User: The target is a bacterial DUF86 domain-containing protein.

Target sequence: MIDPELVARKAGLIEKDLIVLGEALKKQATPQLDAPAQALFERLLERMIGRMIDINFHLITESGRPAPKDYHESFVELGRMSILEPTFAKHISVSAGLRNRIAHEYDEIDPAKLLEAARDAVKDIPNYLKQVLEHTSST

Starting minibinder: RLTARESLREGFRAKGPLMAEVGELALRAFQARRGAPVSEGVADFVEALRRRGIRPSPEAADVLMPLLRVFRYSEEEQEEAQEAFKEVLRRQ

The two are predicted to dock like this:
Amino acid sequence: MIDPELVARKAGLIEKDLIVLGEALKKQATPQLDAPAQALFERLLERMIGRMIDINFHLITESGRPAPKDYHESFVELGRMSILEPTFAKHISVSAGLRNRIAHEYDEIDPAKLLEAARDAVKDIPNYLKQVLEHTSST
Amino acid sequence: RLTARESLREGFRAKGPLMAEVGELALRAFQARRGAPVSEGVADFVEALRRRGIRPSPEAADVLMPLLRVFRYSEEEQEEAQEAFKEVLRRQ
């Protein structure tokens, strides 16, 4: 069965990382990232996106539906379930590709693209959390 | 209506036959180690992969995330399992 307290706990952990990410972005004056800054942004993004994917799979598998074939489809499926607005679900689903690149690759991600993703995350992830938490509080 | 484990199996099958086999090996490892430290399930899963000639991969690690939730491991246990498997990947 869906566990609303599990979802709330993971959302809280994501919110803590969003605060750290937002603070780090305010301090980042240039597109040049030194190695510690690159590592911080990669770690925060990988962890937040991973926790969103875990929430997605929890909601899908505990609803009696087939699990999505990949992390990208986990977001799209929440759109089909009306947990996320469908256009937004497709928009945020690109974060699965970013997480996979961070988690699976040995090479650095282009710093400009990493910063762009971080800026998108501070805008998009709060909306994801709002919609997911509204769903779990009303069910 | 599918149970959570049936749901996972359908997802593994949808990724193709290799990942269906990987998913079944993971399910066996964690079913057999129910109640044991999560690291023992990870070790069994890695050994099962190697015995079948399947090199542990980031895609195989990604099987663990939804599976450990279905087996109701704690957040701390999930983090432990993820770190253990990442260490396996780093050594390769």

Reply: All structures here are models, and each change's effect on binding is computed rather than measured.

User: The first step is V70→T/K86→R in the binder. V70 grazes the target's T61, and K86 forms a salt bridge with its E46.

Reply: Predicted affinity falls, so the starting design remains the current lead. T70 rests against T61, while R86 hydrogen-bonds to the target's A103 backbone instead of pairing with E46. Either change could be responsible.

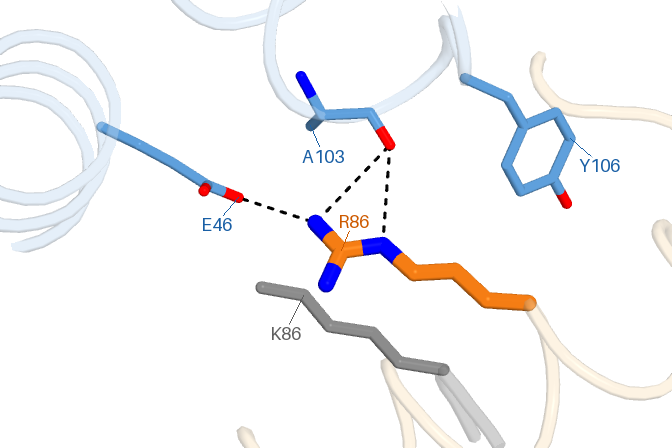
K86→R near the target's E46, A103 and Y106, with the old side chain gray, the new one orange and target residues blue. These views use one predicted model apiece and draw its polar contacts as dashes; the text counts only contacts that most of the models share.

User: What about A4→T/R72→T? A4 brushes the target's T61 and E62; R72 has no consistent partner.

Reply: This comes out far behind in the prediction. T4 hydrogen-bonds to the target's E62, and T72 skims its L6. These contacts don't explain the drop.

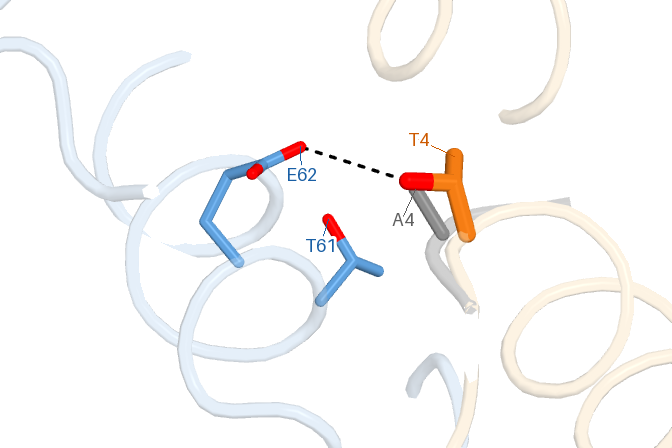
A4→T beside the target's T61 and E62.

User: And L8→F/D62→Q? L8 lightly touches the target's T61 and A67. D62 hydrogen-bonds to its Y71 and H104 and pairs with R99.

Reply: Predicted affinity falls sharply, and the binder cannot be placed reliably. Glutamine lacks the charge to pair with R99, which may matter, as may phenylalanine's bulk.

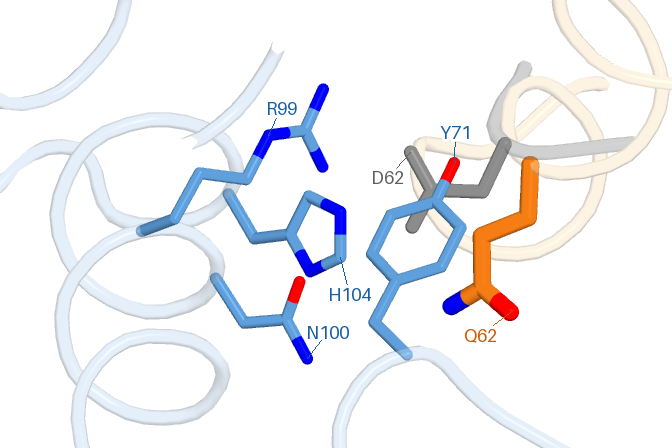
D62→Q, overlaid on the earlier pose, with the target's Y71, R99, N100 and H104.

User: R28→E/E79→K? R28 has no lasting target contact, and E79 forms a salt bridge with the target's R51.

Reply: Predicted affinity rises, making this the current lead. E28 finds no partner, and K79 sits near the target's like-charged R43. The binder's R69 gains a hydrogen bond to the target's Y71, but the cause of the improvement is unclear.

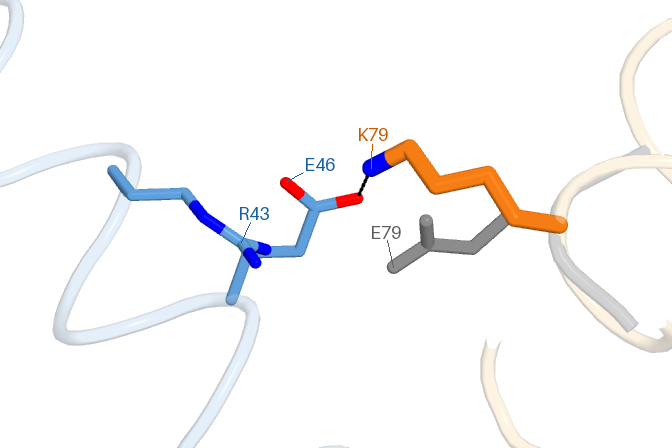
E79→K near the target's R43 and E46, with the old binder overlaid on the new pose.

User: E75→W? This helix 5 glutamate pairs with the target's K10 and R51 but lies near its negative D54.

Reply: It comes out ahead in the prediction and is carried forward. W75 lies against the target's E46, R47, G50 and R51. The ring probably exploits the room left by glycine while removing the repulsion with D54. Nearby, the binder's E76 now pairs with R51, and its Q78 hydrogen-bonds to D54.

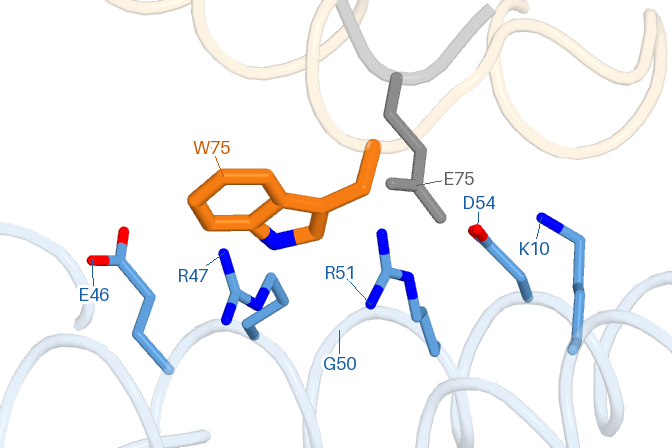
E75→W among the target's K10, E46, R47, G50, R51 and D54.

User: E10→K/E76→Q? E10 leans on the target's P66, and E76 has that R51 salt bridge.

Reply: Predicted affinity falls. The binder's K10 still meets P66, but Q76 and W75 both lose R51, suggesting that neutralizing position 76 contributes.

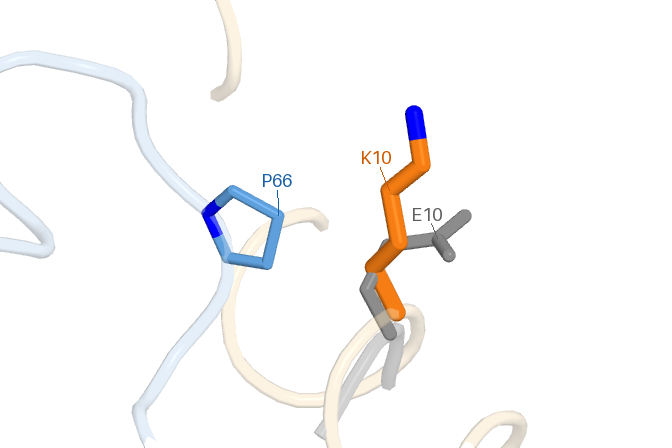
E10→K beside the target's P66.

User: K79→D? In the current lead, K79 touches the target's E46 and forms a salt bridge with it.

Reply: Predicted affinity is about the same, and K79 stays. D79 pairs with the target's R43 but sits near E46. With both charges nearby, either sign can apparently find a partner.

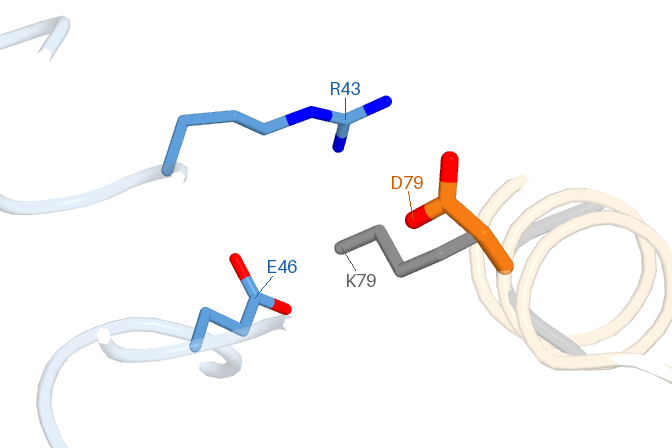
K79→D with the target's R43 and E46.

User: R1→K/S7→V? R1 hydrogen-bonds to the target's E62 backbone. S7 nestles against its T61 and P66 and bonds to the backbone at R65 and A67.

Reply: The pair lands far behind in the prediction. K1 disengages, V7 keeps the A67 bond but loses R65, and the binder's L2 leaves the target's G64 and P66. A branched side chain without a hydroxyl may fit this loop poorly, though R1→K could contribute.

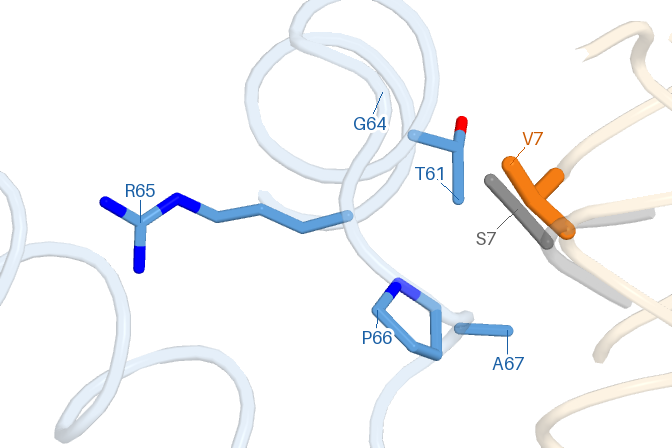
S7→V with the target's T61, G64, R65, P66 and A67.

User: R1→M/W75→D? R1 touches the target's E62 and S63, and W75 covers its patch around G50.

Reply: Predicted affinity falls steeply. M1 rests on the target's S63 and G64. D75 pairs with its K10 and R51 but lies near D54, much as the original glutamate does. Losing the ring is the likely main cost.

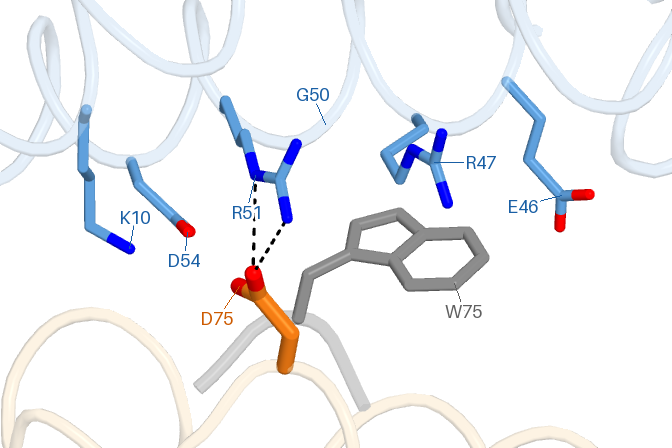
W75→D among the target's K10, E46, R47, G50, R51 and D54.

User: G11→F/E76→D? G11 just reaches the target's A67, and E76 pairs with its R51.

Reply: This comes out behind in the prediction. F11 contacts the target's A67, P68 and K69, but the binder's K15 loses its bond to the K69 backbone. D76 has no partner, perhaps being too short to reach R51.

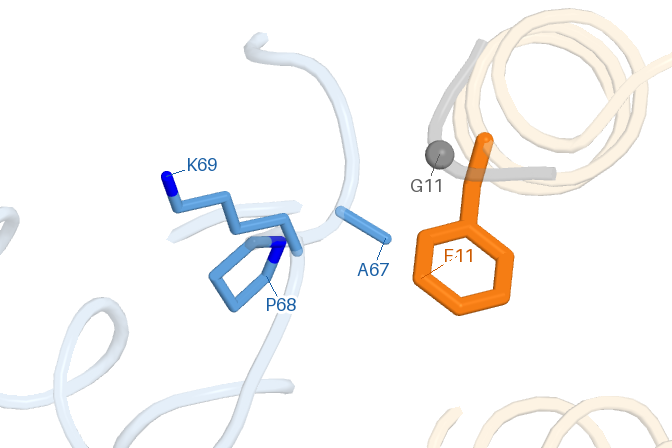
G11→F beside the target's A67, P68 and K69.

User: R72→M/Q78→N? R72 now forms salt bridges with the target's D3 and E62 and touches its L6. Q78 hydrogen-bonds to its D54.

Reply: The prediction puts this far behind, with no trustworthy placement of the binder. Methionine cannot form salt bridges, and asparagine may fall short of D54; either could be costly.

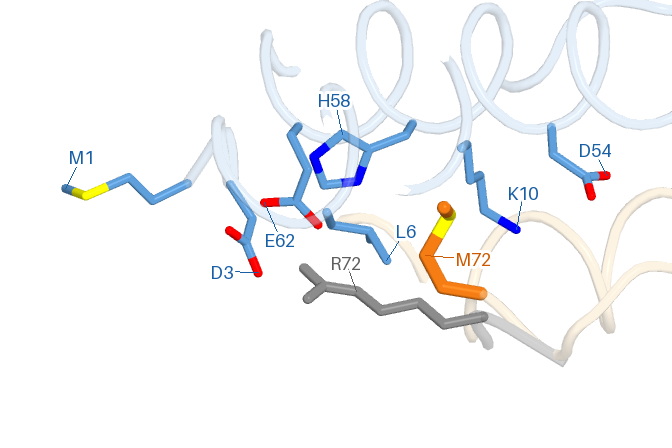
R72→M with the target's D3, L6, H58 and E62.

User: E76→A/K79→E? These residues pair with the target's R51 and E46, respectively.

Reply: Predicted affinity falls. A76 loses R51, while E79 pairs with the target's R43. Since aspartate is tolerated at 79, the lost bridge at 76 seems the likelier cause.

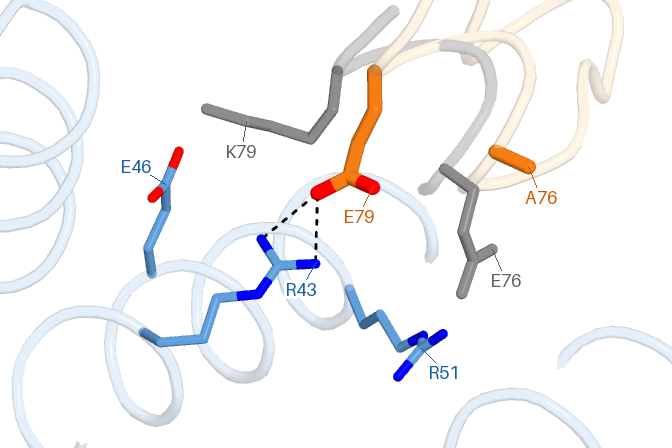
E76→A/K79→E with the target's R43, E46 and R51.

User: L8→V/R72→E? L8 grazes the target's A67, and R72 bridges its D3 and E62.

Reply: Predicted affinity falls a long way. V8 still grazes A67. E72 touches the target's L6 and hydrogen-bonds to its H58, but the salt bridges are gone. A negative charge probably suits this acidic spot poorly.

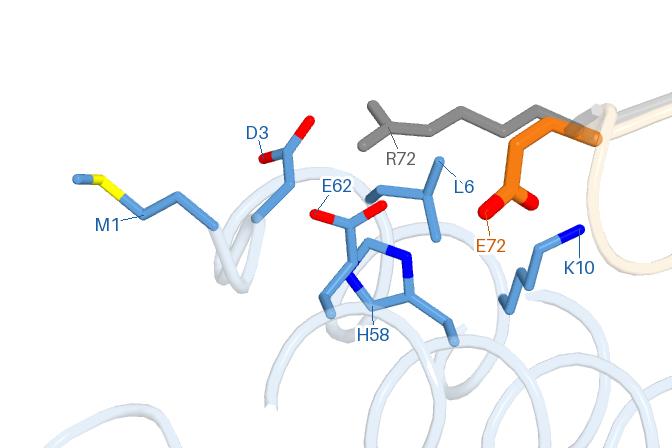
R72→E with the target's D3, L6, H58 and E62.

User: P66→Y/Q78→K? The binder's P66, in helix 4, sits against the target's F57, and Q78 bonds to its D54.

Reply: It ends up behind in the prediction. Y66 contacts the target's F57, K69 and Y71 and bonds to its backbone at K69 and D70. K78 pairs with D54 but approaches the target's positive K10, which may offset those additions.

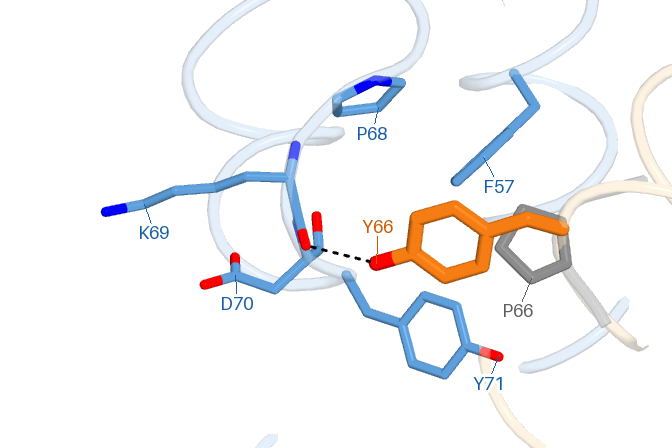
P66→Y with the target's F57, P68, K69, D70 and Y71.

User: M65→Y/P66→M? M65 now only brushes the target's Y71, and P66 touches its F57.

Reply: Predicted affinity rises, and both changes join the current lead. Y65 lightly touches the target's Y71 and H104, while M66 settles against its A67 and K69. Flexible methionine may fit that loop better, and removing proline may steady the helix, but neither change is tested alone.

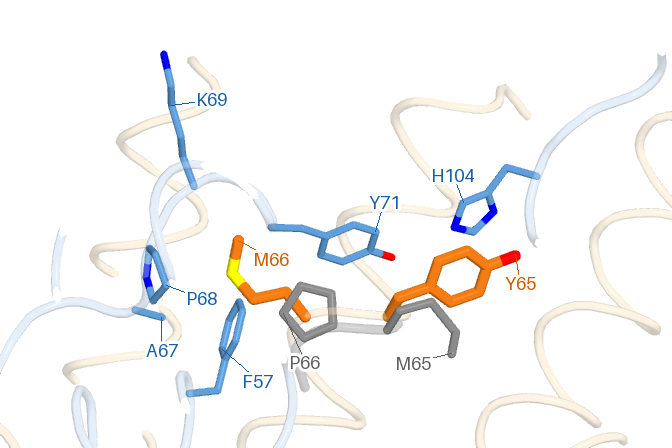
M65→Y/P66→M with the target's F57, A67, K69, Y71 and H104.

User: S7→A/W75→D? S7 grips the target's loop from R65 to A67, and W75 covers the G50 patch.

Reply: The variant comes out behind in the prediction. A7 keeps its packing and the A67 bond but loses R65. D75 again trades broad contact for salt bridges near the target's D54, and the binder's E76 and Q78 lose their partners. Both changes plausibly hurt.

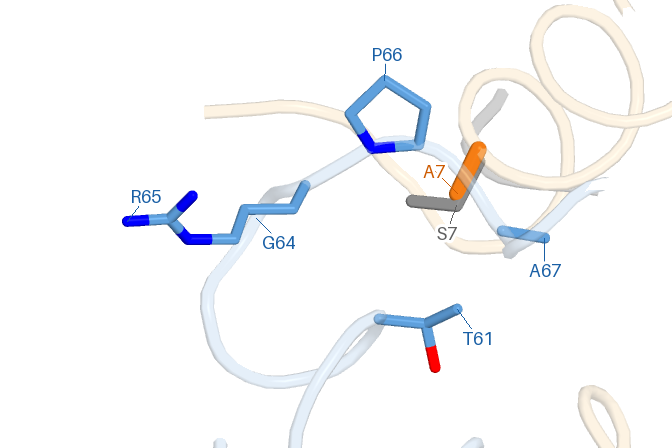
S7→A with the target's T61, G64, R65, P66 and A67.

User: K86→L? K86 now hydrogen-bonds to the target's A103 backbone.

Reply: Predicted affinity holds roughly level, so K86 stays. L86 only skims the target's A103 and H104, suggesting that the hydrogen bond adds little.

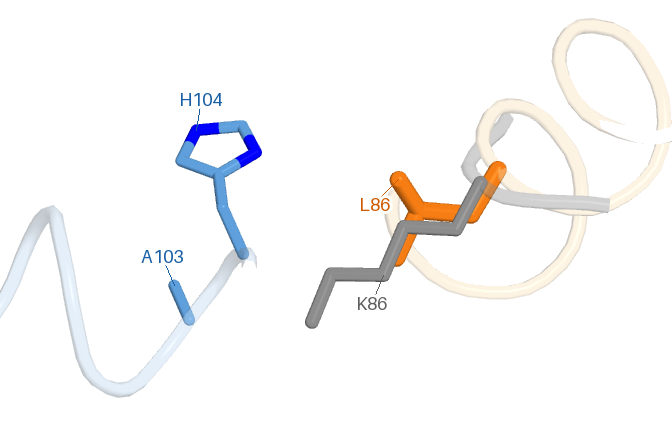
K86→L near the target's A103 and H104.

User: L2→S/R69→D? L2 lies along the target's G64 and P66. R69 touches its I53, F57 and Y71, bonds to the G50 backbone and pairs with D54.

Reply: Predicted affinity falls heavily, and the modelled arrangement is unreliable. Aspartate would probably repel D54 and lacks arginine's reach, while serine gives up leucine's nonpolar surface. Their shares cannot be separated.

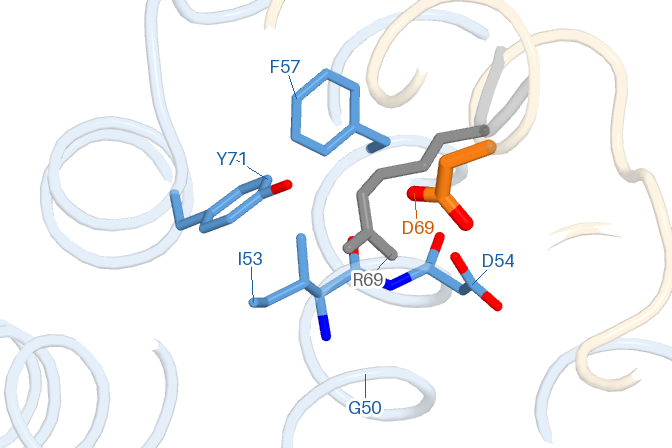
R69→D, overlaid on the earlier pose, with the target's G50, I53, D54, F57 and Y71.

User: Which design is best overall?

Reply: The current lead, carrying R28→E/M65→Y/P66→M/E75→W/E79→K. It is far ahead of the start in the prediction, with a confidently modelled interface.

Its sequence: RLTARESLREGFRAKGPLMAEVGELALEAFQARRGAPVSEGVADFVEALRRRGIRPSPEAADVLYMLLRVFRYSWEEQKEAQEAFKEVLRRQ

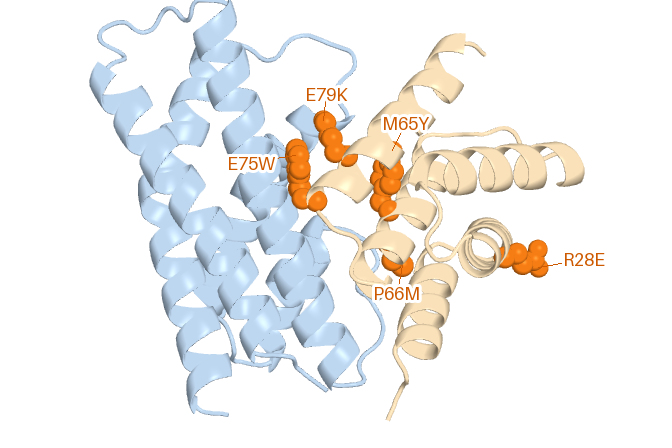
The whole final complex, with the target pale blue, the binder pale orange and side chains that differ from the start as orange spheres.

User: What does this target want from a binder?

Reply: Most clearly, the predictions favor tryptophan at binder position 75, covering the target's helix around G50, over an acidic residue near its D54.

The other preferences rest mostly on paired changes. They favor long, charged side chains: R69 for the target's D54 and neighboring nonpolar surface, R72 for its D3 and E62, and E76 for its R51. Neutral Q78 suits D54. Along the target's loop from G64 to K69, they favor nonpolar L2, small hydroxyl-bearing S7, and M66 together with Y65. Position 79 tolerates either charge, and 86 accepts leucine.

The predictions argue against shortening, neutralizing or reversing the charged side chains at 69, 72 and 76, and against removing serine's hydroxyl at 7. They also suggest caution with the binder's D62 and with bulky rings at 8 and 11.